Recognition of an IrrE N-terminal-like domain by a minibinder

The target, an IrrE N-terminal-like domain-containing protein from Ruminiclostridium cellobioparum: MIKTLDKKEALLNECKELGINVVSNTLPDNVKGLYYSDSETEPVITLNPSIDTQSELCCVIAEELGHYHTSCGNLLSGDTDRIVVLQQESRARRWAYEKLIPLEKFIEAYNIGIRNSYELSQFLDVTEEFLEECICNYKGKYGIYKVLGKYIIYFEPLGVLRSFD

The starting binder, of 78 residues: RRRIKFKSASEAEELMKEIFAEFGFGDAEVTFFGNPDGDFELEVDVDVEVDEDDSDEEKELAEVFEEILERLEEELQQ

The predicted pose of the binder on its target:
């Protein structure tokens, strides 16, 4: 049996290569994931075992990886401003959106015949909610469309247009 | 905010293909994802941020596409 590497395995391999310990443990208040790092231990991503779909698991892992890649300064201070914390959450989330759904994936999906948001979320192996948030992120970043090669990716509503010579 | 209403996504796709053809892109493909059955709205308020990494060809296509959106508005706001 030939099996392509799925997104979950790829994400976990990235964590391993970065020296991030991924563990499963119950978290308070229905928190799905948690990123922790300090100067004395390897970084840890804790995943709630209540996560029961691969799509949600991929989204949660990517968001916690976003903290690893975008953390700056001392956010563990008890005096950290709420605005600074929210900005860090936003940076981590934007990293996760663009990690799991680079713009080229919309074009790839179009080219293999995917034409609706449900099929798209399954192809991308993300939740529909994550996909919706990602599209909003791209609209905020680029405006109502982005040109990529000979394609135009439209964000409100989501669309792919292809120019031919 | 400028939005254009269509009876369906298919109507929007077909009209946009026709306008692409006016600009020399007679084989353009246009697909909007999502629910095509109800009122379909297309946002056309251009607020695109310039990406300095875009190629000259990509910037040219963006300029043409903004003209296409203006033409689309003219067609439907008479």

The site centers on the target's strands at Y145 to L148, I152, Y154 and G159 to R162. The binder's second strand pairs with the last of these, and its two helices lie against the same surface. Residues numbered above 100 are the target's, and the rest are the binder's. All structures and outcomes here are computed, not measured, and real binding may differ. Each trial alters the template, the best design so far.

The first trial combines F33Y and F65I. In a loop, F33 lies against I114, R115 and L158 to V160, while F65, in the second helix, covers Y145, I152, Y154 and L161. Introduce both and the prediction is a steep decline in binding. Y33 hydrogen-bonds to the I114 backbone but leaves V160, and I65 loses Y154 and L161. Either swap may spoil a nonpolar fit.

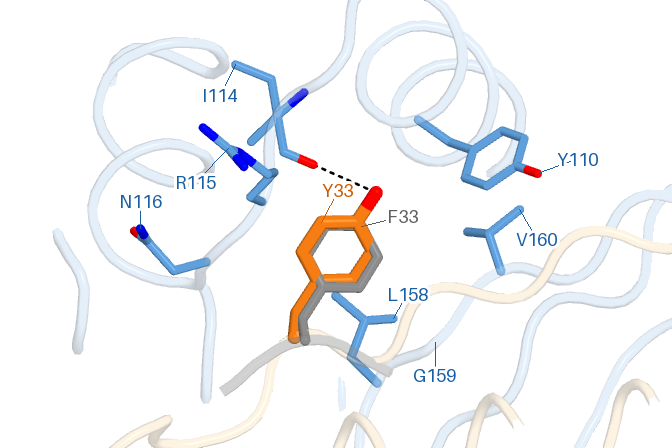
F33Y near target I114, R115 and V160, with the old side chain gray, the new one orange and target residues blue. These views use one predicted model apiece and draw its polar contacts as dashes; some don't hold up in repeat predictions, and the text doesn't count them.

Next come A28V, at a loop residue grazing R162 and F164, and F40Y, at a third-strand residue resting on P157. Against the target, this form is predicted to perform far worse than the template. Both residues keep their contacts, which leaves the drop largely unexplained, although F65 slips off L161.

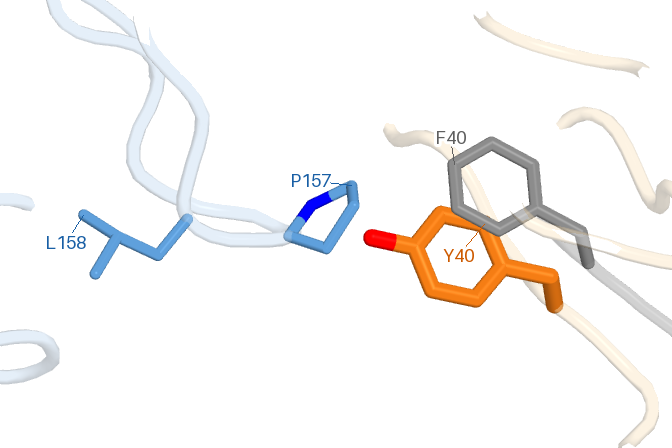
F40Y beside target P157 and L158.

G34Q and V44F alter loop residues that skim R115 to S117, and I144 and Y154, respectively. The variant is predicted to show weaker binding than the template. Neither larger side chain gains a firm contact, and R3 loses its salt bridge to E156. The added bulk may disturb the loops.

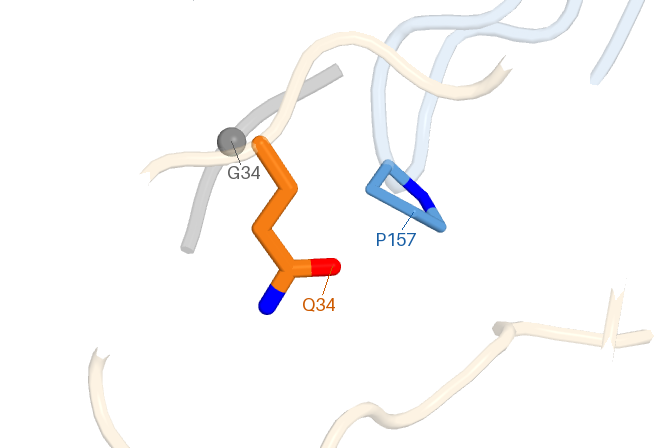
G34Q with target P157.

E29L and E43W replace two strand glutamates. E29 hydrogen-bonds to Y110, and E43 forms a salt bridge with K139. Introduced into this binder, the pair is a major predicted setback. No reliable bound arrangement emerges, possibly because neither replacement can supply those polar interactions.

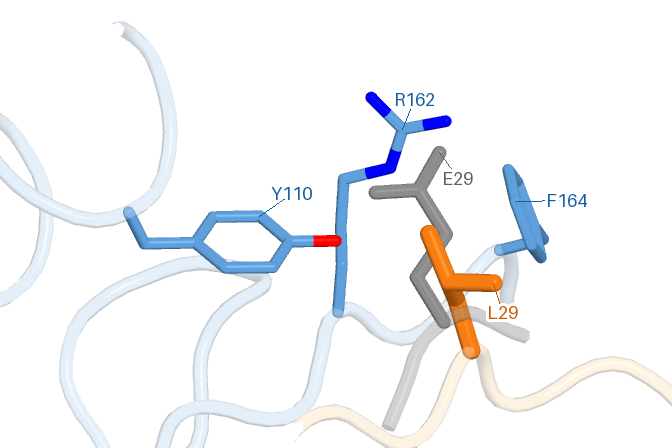
E29L among target Y110, R162 and F164.

D47L changes a loop residue at the fringe of Y142 and G143, and E66R a helix residue hydrogen-bonded to Y145. After these swaps, the binder is expected to bind much as before, and the template stays. L47 finds no lasting partner and R66 only brushes Y145, but L69 now meets that ring. The E66 hydrogen bond seems dispensable.

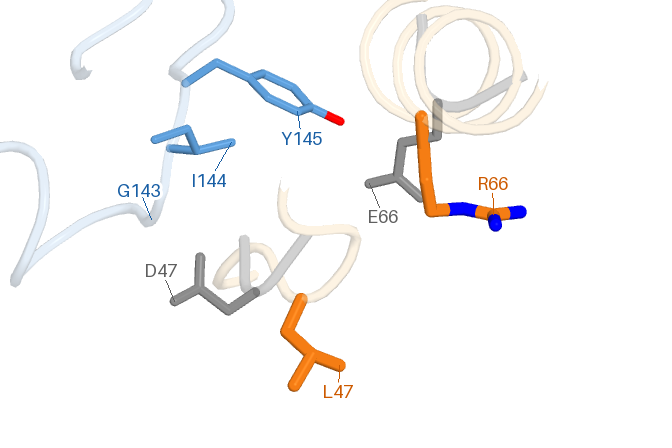
E66R and D47L near target G143, I144 and Y145.

E58D and L61Y fall in the second helix, where E58 touches V147 and hydrogen-bonds to the G149 backbone, and L61 contacts V147, K150, I152 and S163. Relative to the template, they leave the modelled association about the same and are not kept. D58 preserves the hydrogen bond, and Y61 settles against V147, G149 and F164. This edge apparently allows some repacking.

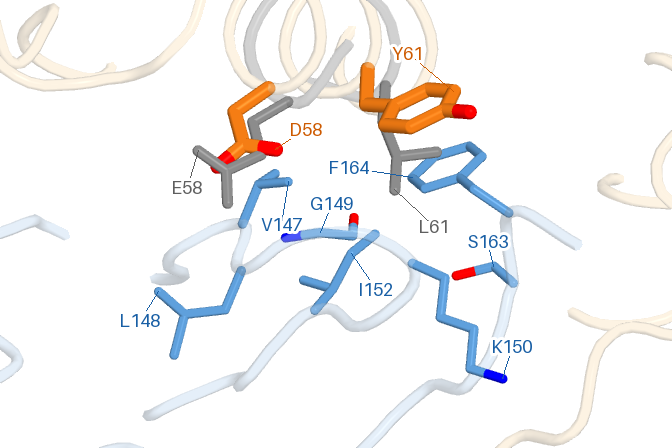
L61Y and E58D near target V147, G149, I152 and F164.

F32I alters a second-strand residue lying on Y154, P157 and G159, and A62E a helix residue tight against Y145. Introduce them and the result is a sharp fall in predicted binding. The binder cannot be placed with confidence. Isoleucine may not fill the ring's space, or glutamate may crowd Y145.

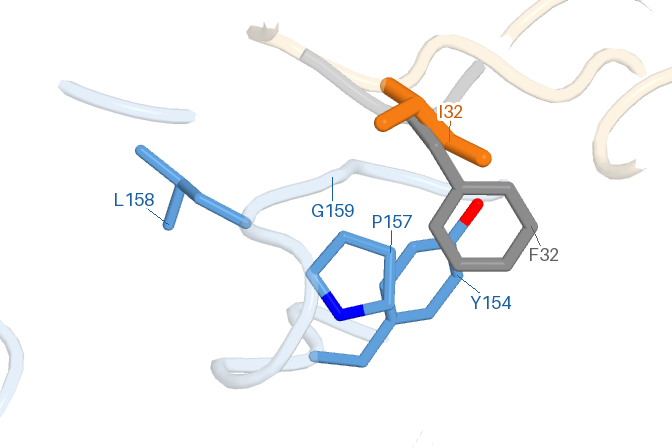
F32I beside target Y154, P157 and G159.

E29S and V44S put serine in place of the glutamate spanning Y110 and F164 and the valine near I144 and Y154. Against the target, this form fares far worse than the template in the prediction. S29 still hydrogen-bonds to Y110 but no longer nestles against it or F164. That bond alone may be insufficient, or the loop may need its valine.

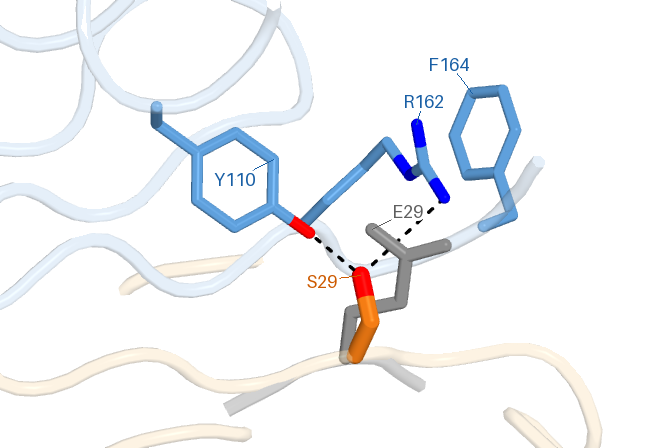
E29S with target Y110, R162 and F164.

T31H changes a second-strand residue that touches Y110 and R115 and pairs with the V160 backbone, and G34A changes the glycine near R115 to S117. The variant is predicted to show stronger binding, and it becomes the template. H31 keeps threonine's contacts and adds hydrogen bonds to the backbone of I114 and R115, while A34 stays peripheral. The histidine's reach is a plausible cause, though alanine may also steady the loop.

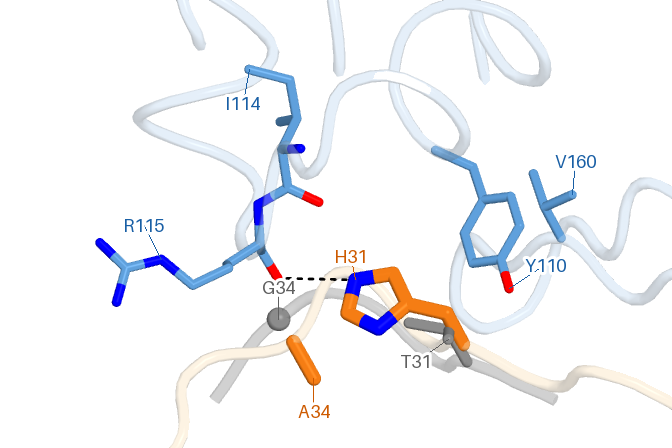
T31H and G34A near target Y110, I114, R115 and V160.

F20Y adds a hydroxyl to a first-helix ring resting on L161, and E58A removes the side chain bonded to G149. Introduced into the new template, they are a severe setback for predicted binding. No dependable complex results. A hydroxyl in nonpolar surroundings and a lost hydrogen bond are both possible causes.

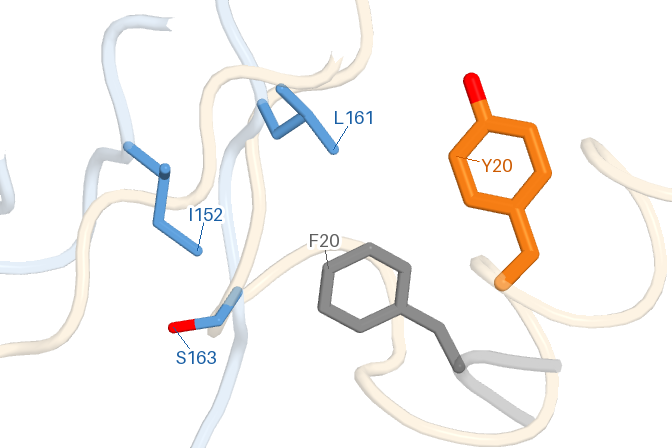
F20Y, laid onto the earlier design's pose, near target I152, L161 and S163.

A34Y and E58Y place tyrosines at the loop position skirting R115 and N116 and the helix position facing V147 and G149. After both, the binder is expected to bind far more loosely. Y34 gains no firm contact, and Y58 touches V147 without bonding to G149. The missing bond may matter, as may bulk at 34, where glutamine also accompanies a decline.

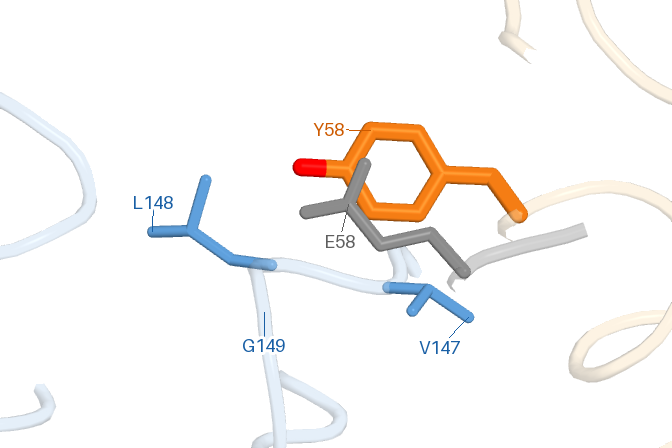
E58Y beside target V147, L148 and G149.

A28E charges the alanine near R162 and F164, and E43K reverses the charge of a residue lying between K139 and E156. Relative to the template, they greatly weaken the computed association. E28 touches S163 and bonds to the F164 backbone, and K43 trades the K139 salt bridge for one with E156. These gains evidently do not compensate, perhaps because K139 needs an acidic partner or position 28 needs to stay small.

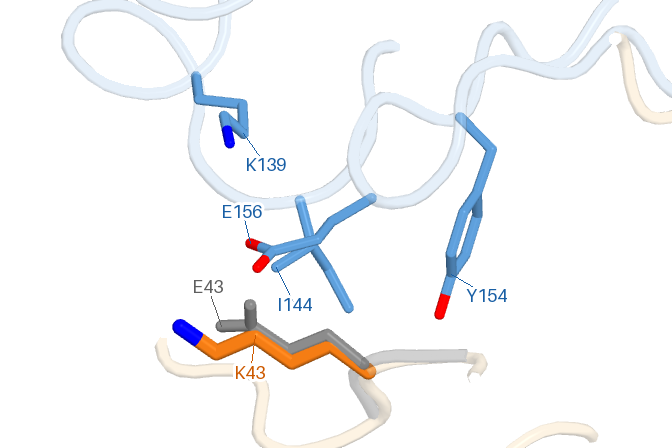
E43K among target K139, I144, Y154 and E156.

L42Q changes a third-strand leucine resting on Y154, and E49D shortens a loop residue just reaching Y142. Introduce the two and predicted binding declines. Q42 hydrogen-bonds to Y154 and touches P157, D49 loses hold of the target, and V48 leaves Y145. The new bond may not repay the cost of shielding an amide from water.

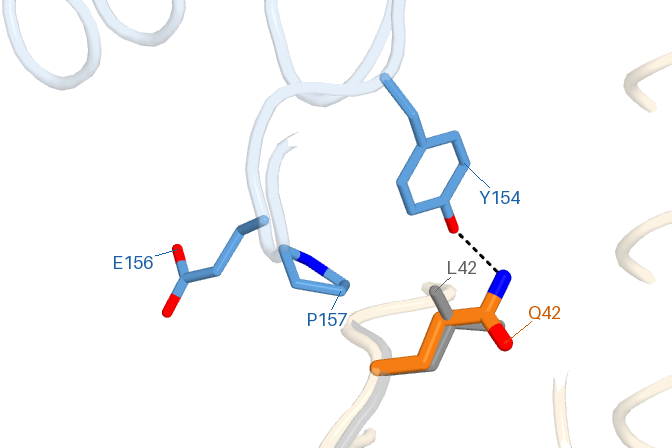
L42Q near target Y154, E156 and P157.

R3K alters the first-strand partner of E156, and F33A truncates a ring now enclosed by residues including A109, Y110, I114, L120, L158 and V160. Against the target, this form is predicted to perform far below the template. Its placement is uncertain. Since lysine keeps the charge, the emptied hydrophobic pocket is the likelier cause.

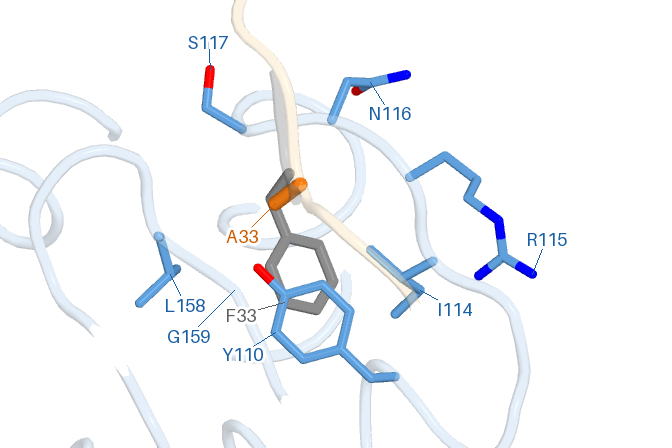
F33A amid target Y110, I114, L158 and G159.

F20V shrinks the ring on L161, and D47V replaces the aspartate bordering G143. The variant is expected to show much weaker binding than the template. V20 scarcely reaches L161, and V47 makes no stable contact. Given the earlier tolerance of leucine at 47, and the decline with F20Y, position 20 may need a large, wholly nonpolar side chain.

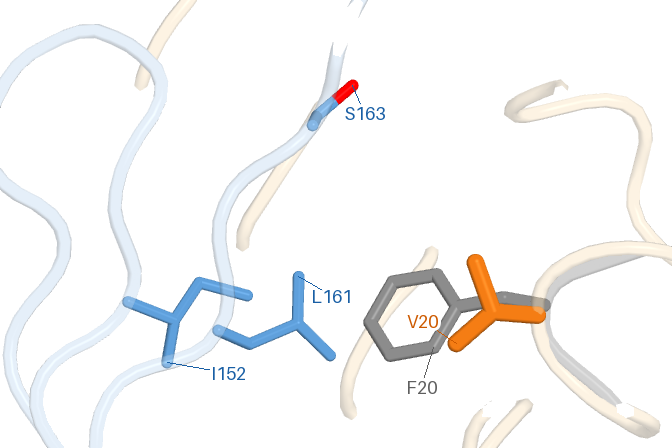
F20V near target I152, L161 and S163.

E29D shortens the acid contacting Y110, R162 and F164, and E49Q neutralizes the one at the edge of Y142. Introduced into this binder, they improve predicted binding, and both enter the template. D29 keeps the hydrogen bond and close contact with Y110 and the backbone pairing with R162. Q49 remains marginal, and A28 now meets S163. A compact acid may suit 29 better than leucine or serine, but the contacts do not clearly explain the gain.

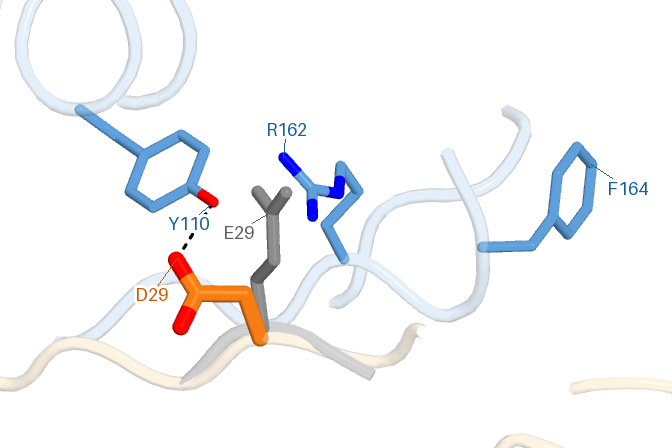
E29D beside target Y110, R162 and F164.

D54S removes a loop salt bridge to K146, and E58R reverses the charge facing V147 and G149. After these swaps, the binder is expected to hold far more loosely. Neither new residue keeps a steady contact, and M16 leaves L161. Losing both acids probably releases this end of the interface.

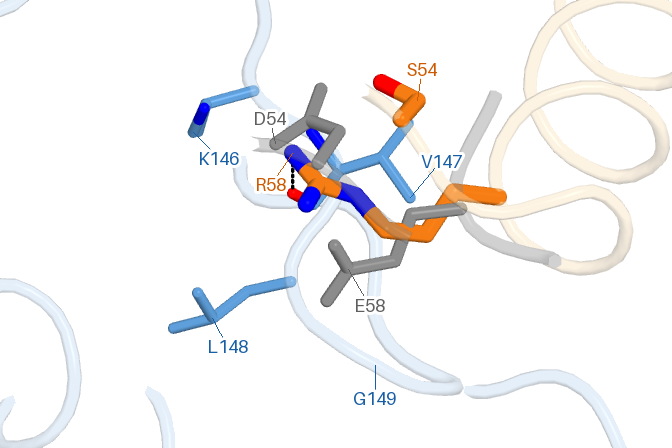
E58R and D54S near target K146, V147 and G149.

The best design carries E29D, T31H, G34A and E49Q. It forms a confidently modelled interface and is predicted to bind far better than the starting binder.

Its sequence: RRRIKFKSASEAEELMKEIFAEFGFGDADVHFFANPDGDFELEVDVDVQVDEDDSDEEKELAEVFEEILERLEEELQQ

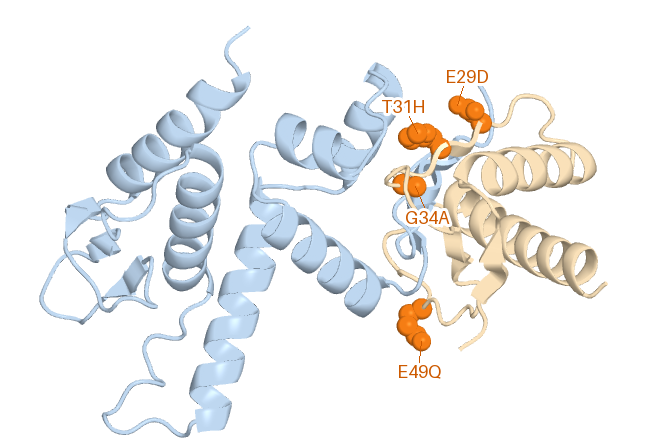
The final complex, with the target pale blue, the binder pale orange and side chains that differ from the start as orange spheres.

Because every trial pairs two swaps, preferences at single positions remain inferences. The predictions favor a binder strand paired with the target's L158 to R162, carrying a short acid at 29 for Y110 and histidine at 31 for the backbone of I114 and R115. They favor phenylalanine at 33 in the pocket by I114 and V160, and at 20, 32 and 65 over L161, P157 and Y154, with leucine at 42 and alanine at 62. Acids are preferred at 43 for K139, at 54 for K146 and at 58 for the G149 backbone, where only aspartate substitutes without a predicted loss. Glutamine suits the peripheral position 49, and 61 and 66 appear tolerant. The changes to avoid are shrinking or hydroxylating the interface phenylalanines, removing or reversing the anchoring acids, and adding bulk at 28 or 34.